# Minibinder interface with a DUF2693 domain-containing protein

Target, a DUF2693 domain-containing protein (possibly one domain of it): MEKKIFVSEKAKAHLRKVFKCTNPMVWKALNFKSDSELARKIRFTALQQLGGVANWKPEEVETTHEETERTMTLHFGKRVQLVYDRKDGSSHVLVDGLERRCEPGLGIPEFMALSNEVEQMAMSL

Starting design, a 64-residue minibinder: NEPLYMSEEQMAEMKKQIEEIKKEYGESKEFKEFKEVYKKYEGSSSRRLKILLLTLKHFIPANQ

Modelled complex:
Amino acid sequence: MEKKIFVSEKAKAHLRKVFKCTNPMVWKALNFKSDSELARKIRFTALQQLGGVANWKPEEVETTHEETERTMTLHFGKRVQLVYDRKDGSSHVLVDGLERRCEPGLGIPEFMALSNEVEQMAMSL
Amino acid sequence: NEPLYMSEEQMAEMKKQIEEIKKEYGESKEFKEFKEVYKKYEGSSSRRLKILLLTLKHFIPANQ
Repeated sequence: MEKKIFVSEKAKAHLRKVFKCTNPMVWKALNFKSDSELARKIRFTALQQLGGVANWKPEEVETTHEETERTMTLHFGKRVQLVYDRKDGSSHVLVDGLERRCEPGLGIPEFMALSNEVEQMAMSL
Repeated sequence: NEPLYMSEEQMAEMKKQIEEIKKEYGESKEFKEFKEVYKKYEGSSSRRLKILLLTLKHFIPANQ
């Protein structure tokens, strides 16, 4: 029940500058103590652009994984999958069985950012 | 069903697995990238940390 988004101190400074707001406002947004439009924009920016990490468990989206000789597949609910192909290093985002996105040669930071974006998308469906 | 955060025992096991990987691959590009991401994930949910560890294991060269 205690939702929080973790970001670096540098990211917090960026949020204050971009949104022209105070330290308490950033804290309220990142700790889900405000649900204003500004707070939601701060949270979205933190998660999507600043490497923010959420600490909550989505009630509606089950996350599982499976591995084969060639692939690792992350399932975000029933409709969304993120597939890493170990043979060529490609990453594939599937929604309802259809490939929506393919990224070749992602490194670990980029793959983790993609996985977070895909998980957030799945929670919005 | 899964707890939001890892227990102390789960965290210790995860750190043990990371140290084992570090012994062989600590100078690799993949491990250095992992360390930078791990800093951001401190205090994260069990799910995000598990995804990160799976990612490390599948990206390091010996996993091919």

One side of the target site is helical, with hydrophobic I108, P109, F111 and M112 followed by polar S115, N116 and E119. The other side is made of strands carrying T63, H65, E67, M72, F76 and Y84, with R86 and G107 in nearby loops. The binder covers the site mainly with helix 3, from R47 to F59, while E33, V37 and Y41 on its helix 2 meet the helical side.

All structures and effects described here come from computation, not from experiment. Each candidate is built on the best design so far and compared with it.

## Helix 2 and the target's helical side

Binding is predicted to deteriorate after E33F. The binder's glutamate hydrogen-bonds to the backbone of target I108 and rests against P109. Phenylalanine touches I108 but cannot form that bond, and the binder shifts, taking its V37 off target I108 and P109. The polar contact probably helps to position helix 2, and E33 stays.

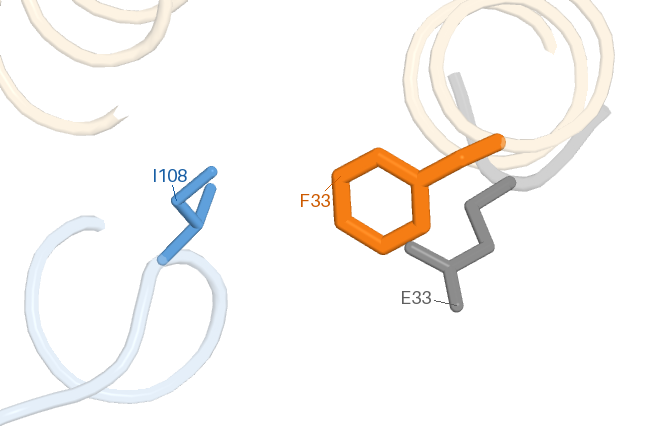
E33F beside target I108, with the old binder laid onto the new pose, the old side chain in gray, the new one in orange and the target in blue. The close-ups each come from a single predicted structure, whose polar contacts are dashed; some don't hold up in repeat predictions, and the text doesn't count them.

If V37F+Y41V+S44Y is made, binding is likely to be comparable. F37 keeps the valine's contacts with target P109 and M112 but not I108. V41 no longer reaches target M112, which the loop residue Y44 only grazes, and binder R48 loses its salt bridge to target E119. The contacts do not explain why these losses cost so little. The mutations are not carried forward.

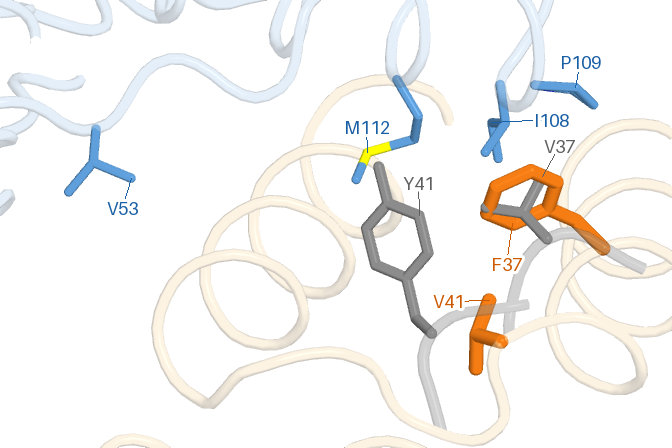
V37F and Y41V with target V53, I108, P109 and M112.

## The C-terminal half of helix 3

F59V likely makes a looser binder than the best design so far. F59 lies against target Y84, G107, I108 and F111, where the two sides of the site meet, whereas valine reaches only Y84 and I108. Binder E33 and R48 also lose their hydrogen bonds to the target backbone. A short, branched side chain seems unable to fill this space, so F59V is dropped.

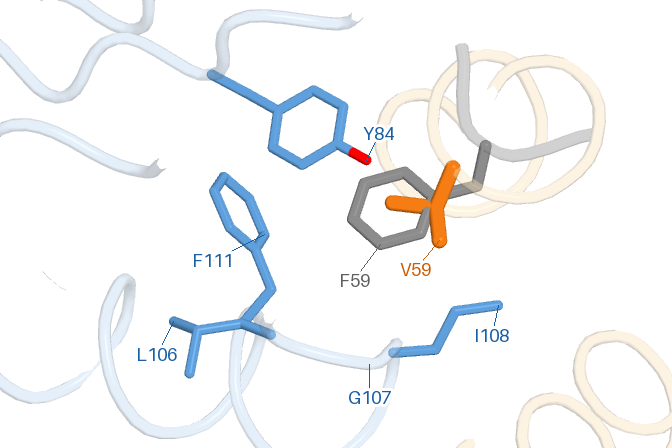
F59V with target Y84, L106, G107, I108 and F111.

Predicted binding improves after H58S. Histidine hydrogen-bonds to target E67 and R86 and sits against E67, M72 and Y84. Serine keeps the bond to R86 and the contacts with M72 and Y84, giving up only E67. Since no contact is added, the reason is uncertain, but a small hydroxyl may satisfy the target arginine with less crowding. This candidate becomes the best design so far.

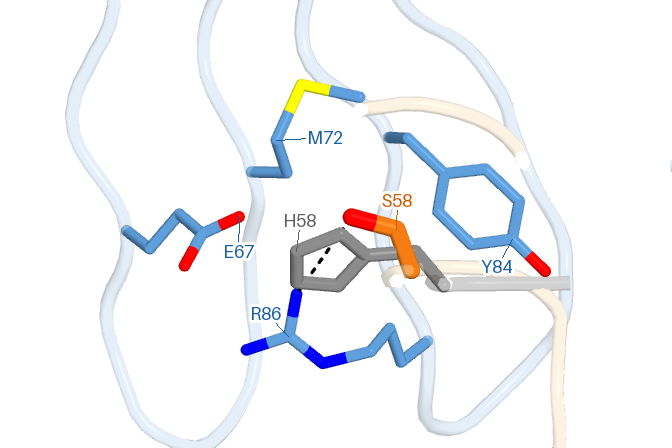
H58S with target E67, M72, Y84 and R86.

With T55W, binding is likely to be far poorer. The binder's threonine sits in the middle of the interface against target I108, F111 and M112. With tryptophan, the binder cannot be placed reliably on the target, so there are no new contacts to interpret. The indole is plausibly too large for so enclosed a position, and T55 is retained.

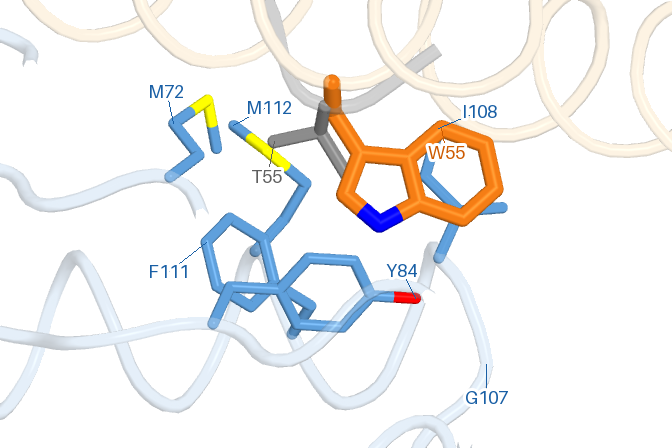
T55W with target M72, Y84, G107, I108, F111 and M112.

## The periphery, the N-terminal loop and helix 3

F31Y likely makes the binder neither tighter nor looser. This helix 2 position has no stable contact with the target as either residue, so the added hydroxyl finds no partner there. Elsewhere, binder N1 and E2 meet target T64 and H65, while binder V37, R47 and T55 lose some packing. These changes may offset each other, and the mutation is not kept.

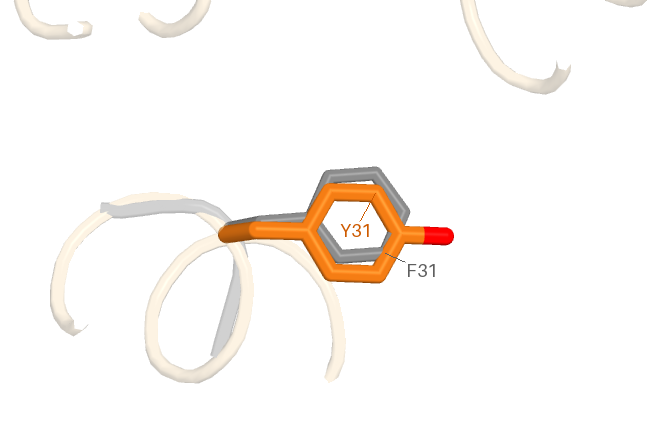
F31Y, with no target residue near enough to be drawn.

Modelled binding deteriorates after P3A+R48P+L56Y. A3 only brushes target T63 to H65, and position 56 stays at the fringe of target I108. The larger change is at binder R48, which hydrogen-bonds to target S115 and the M112 backbone, lies against N116 and pairs with E119. Proline loses all of this, keeping just a glancing contact with M112, and the pose shifts. Proline can also distort a helix, so R48P is the likeliest cause, although this candidate does not isolate it. None of the mutations is kept.

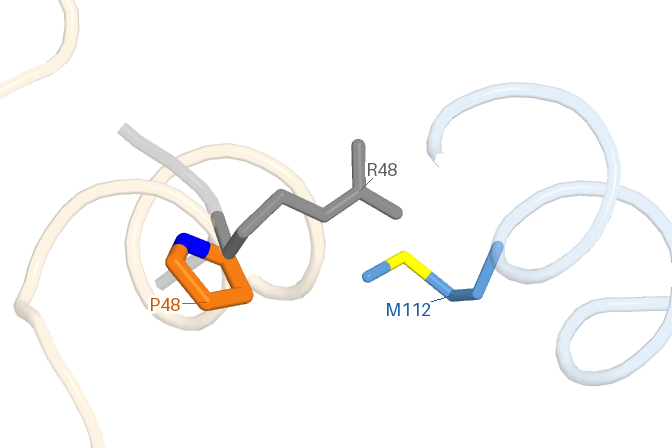
R48P beside target M112, with the old binder laid onto the new pose.

If P3Y+T55L+S58W is made, binding is expected to be poorer. Y3 makes no lasting contact, and L55 touches target F111 and M112 but loses I108. W58 spreads over target E67, R70, T71, M72, Y84 and R86, trading the serine's hydrogen bond to R86 for one to E67. Wider contact does not help here, perhaps because the added bulk at 55 and 58 changes how helix 3 sits. The set is discarded.

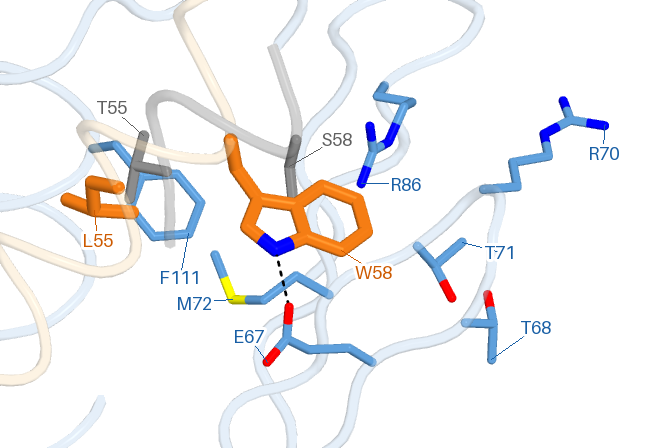
S58W and T55L with target E67, R70, T71, M72, R86 and F111.

P3Y alone likely leaves binding about as tight as in the best design so far. This time the tyrosine lies on target E62 and T64, and in a shifted pose binder L4 forms a backbone hydrogen bond with target T63. Against that, binder R48 and T55 lose contacts with target M112. P3Y is not kept, but its neutrality suggests that the previous candidate's loss comes from T55L, S58W or both.

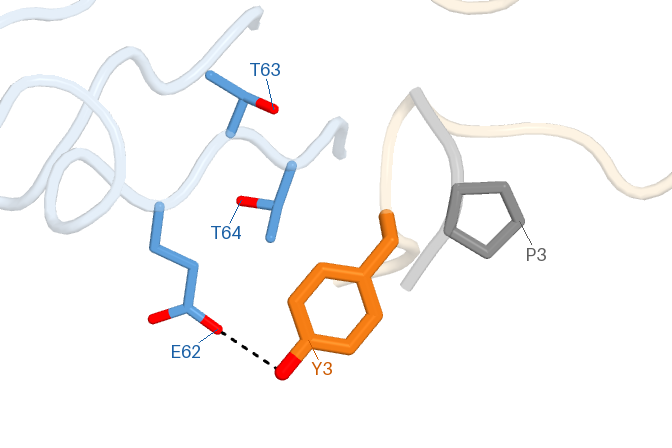
P3Y with target E62, T63 and T64, the old binder laid onto the new pose.

Binding is predicted to deteriorate after R48Y. Tyrosine leans on target M112 but replaces neither the arginine's hydrogen bonds nor its salt bridge to E119, and binder Y41 comes away from M112. Together with the proline candidate, this suggests that the polar end of the target's helical side suits a long, positively charged hydrogen-bond donor. R48 stays.

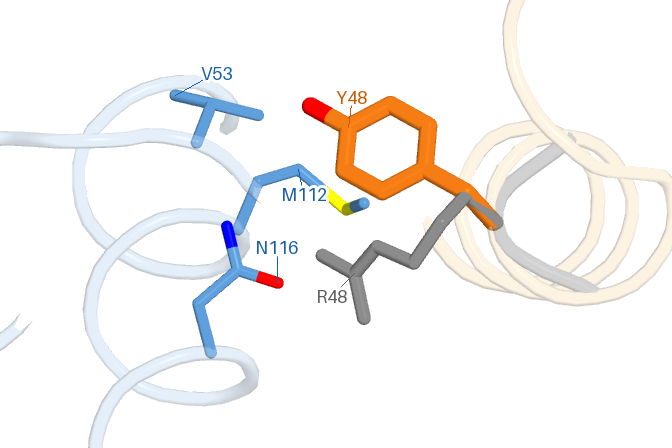
R48Y with target V53, M112 and N116, the old binder laid onto the new pose.

## Around target R86

If P61K is made, binding is likely to be better. The proline, near the end of binder helix 3, has no persistent target contact, whereas lysine lies along target R86. That brings like charges close, which is normally unfavorable. Packing by the lysine's aliphatic stem, or a more regular helix without proline, may outweigh the repulsion. Binder N1 also gains contact with target T64 and E66, and binder E2 pairs its backbone with target H65. P61K joins H58S in the best design so far.

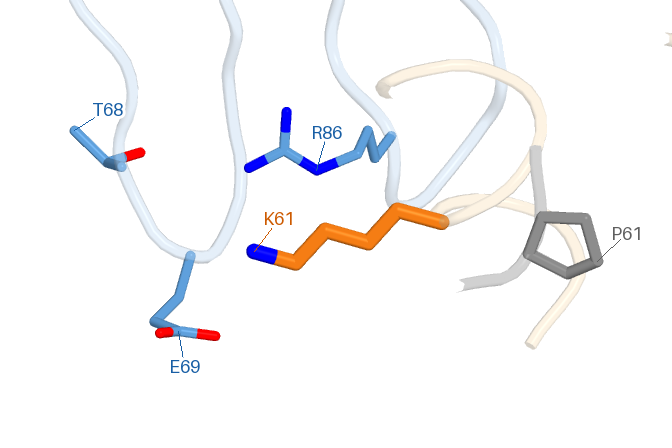
P61K with target T68, E69 and R86.

T55L+S58D+F59Y likely makes a far looser binder. L55 adds contact with target M112. D58 forms a salt bridge with target R86 but also sits near the negative charge of E67. Y59 hydrogen-bonds to the backbone of target L106 and loses F111, while binder I51 leaves target F76. Charge repulsion and disturbed hydrophobic packing could both contribute, and the loss cannot be assigned to any one mutation. All are dropped.

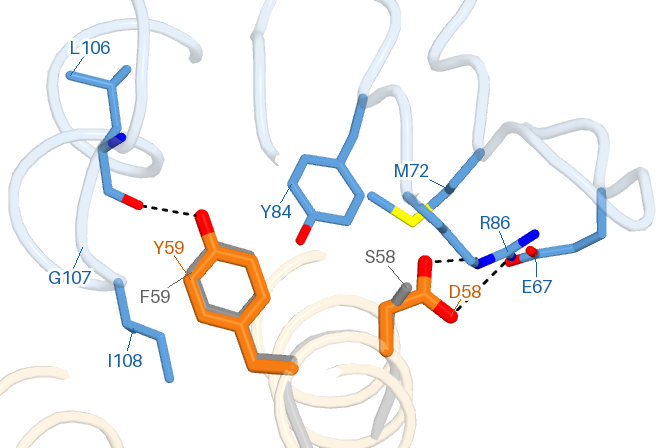
F59Y and S58D with target E67, M72, Y84, R86, L106 and I108, the old binder laid onto the new pose.

## The target strand at H65 and the hydrophobic center

Computed binding remains comparable after E2N. Either residue rests on target H65 and pairs with it backbone to backbone, an interaction that needs no particular side chain. Asparagine adds a hydrogen bond to the H65 backbone, while binder N1 loses touch with target E66. With no clear gain, E2 stays.

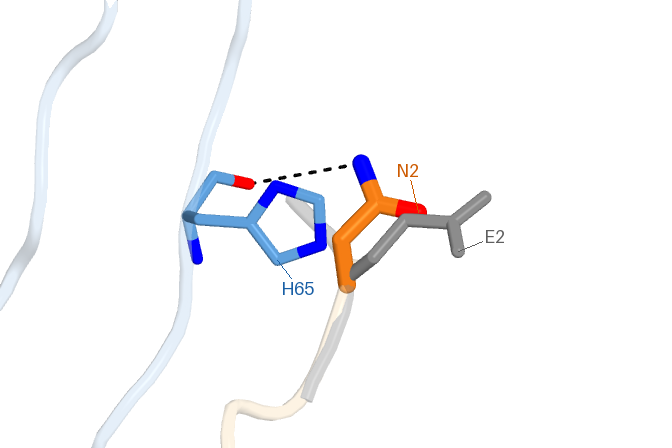
E2N beside target H65.

With T55N, binding is likely to be far poorer. In the best design so far, T55 contacts target I108 and F111, but with asparagine no dependable bound arrangement emerges. Asparagine is close to threonine in size, so bulk alone cannot explain the results at this position. It probably needs a side chain that is both compact and partly nonpolar, and an amide is costly to bury against hydrophobic residues. T55 is retained.

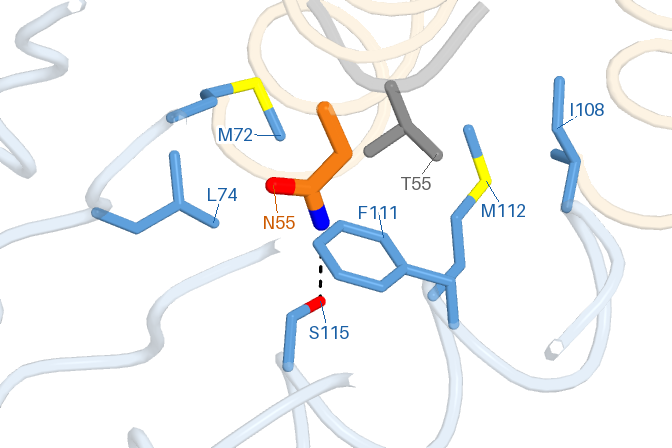
T55N with target M72, L74, I108, F111, M112 and S115.

Y5N+E8P+F59M likely makes a tighter binder. Binder position 5 exchanges a faint contact with target E60 for one with T63, and position 8, in helix 1, has no steady partner on the target before or after. M59 keeps the phenylalanine's contacts with target Y84, G107, I108 and F111, as valine does not. Binder E33 and L56 now rest on target I108 and binder K50 on target H65, while binder T55 leaves I108. A long, flexible methionine may let the helix settle, but the other mutations could also matter by shaping the N-terminal region. The whole set is carried forward.

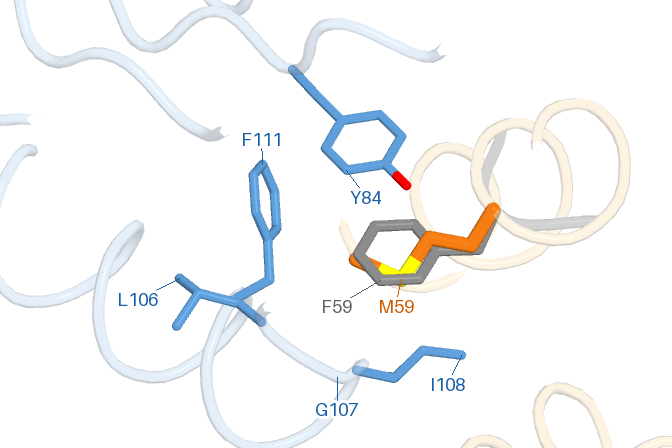
F59M with target Y84, L106, G107, I108 and F111.

Binding is expected to remain comparable after L52M. Both side chains reach from helix 3 to target M112, and the only other change is that binder T55 regains target I108. The position appears to accept either of these similarly sized hydrophobic residues. The best design so far keeps L52.

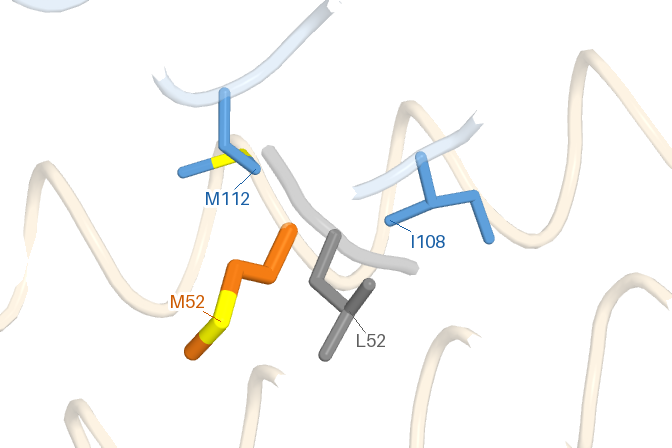
L52M with target I108 and M112.

If L4S is made, binding is likely to be poorer. In the best design so far, L4 lies across target T63, T64 and H65 and pairs its backbone with T63. Serine holds none of these contacts, and binder N1 and E2 also come away from target T64 and H65. The leucine side chain seems to pin the loop against the strand so that the backbone bonds can form. L4 stays.

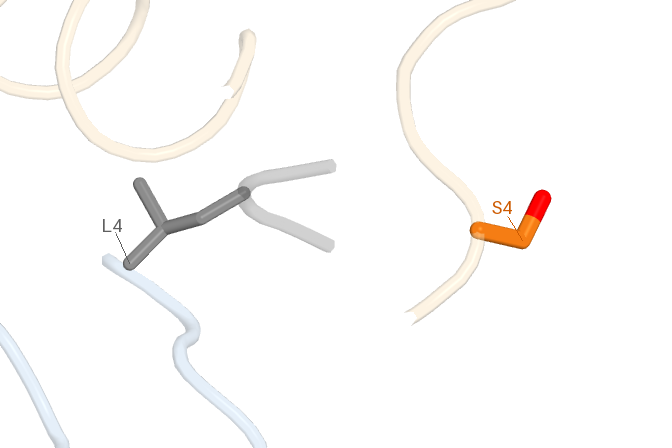
L4S with the old binder laid onto the new pose and no target residue near enough to be drawn.

## The whole interface

The best design overall carries Y5N+E8P+H58S+F59M+P61K. It is predicted to bind far better than the starting design, and its interface is modelled with confidence.

Its sequence: NEPLNMSPEQMAEMKKQIEEIKKEYGESKEFKEFKEVYKKYEGSSSRRLKILLLTLKSMIKANQ

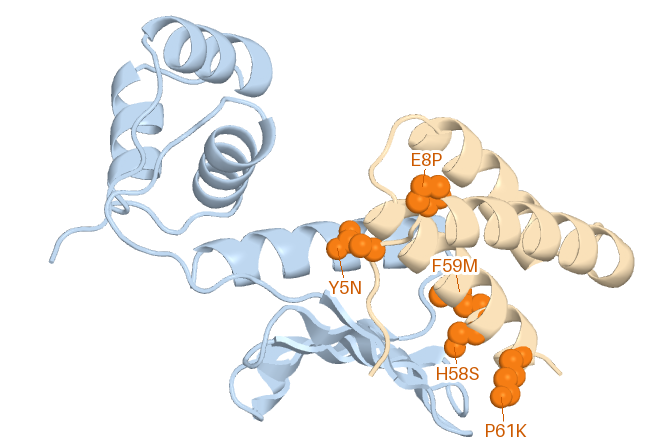
The whole final complex, with the target in pale blue, the binder in pale orange and the side chains that differ from the start as orange spheres.

The predictions favor a binder helix that lays I51, L52, T55, L56 and M59 on the hydrophobic surface formed by target L74, F76, Y84, I108, F111 and M112. Compact threonine is the best option tried at binder position 55. Position 59 suits a hydrophobic side chain long enough to reach target F111, such as methionine or phenylalanine, and position 52 takes leucine or methionine.

Around that center, the predictions favor binder R48 for target S115 and E119, binder E33 for the backbone of target I108, and a small serine at 58 with lysine at 61 beside target R86. They also favor leucine at binder position 4, with the N-terminal loop paired along target T63 to H65. Binder positions 2, 3 and 31 tolerate the single mutations tried.

They disfavor tryptophan or asparagine at 55, valine at 59, serine at 4, and aromatic replacements for E33 or R48. Proline at 48, leucine at 55, tryptophan or aspartate at 58 and tyrosine at 59 also warrant caution, although they appear only in combinations.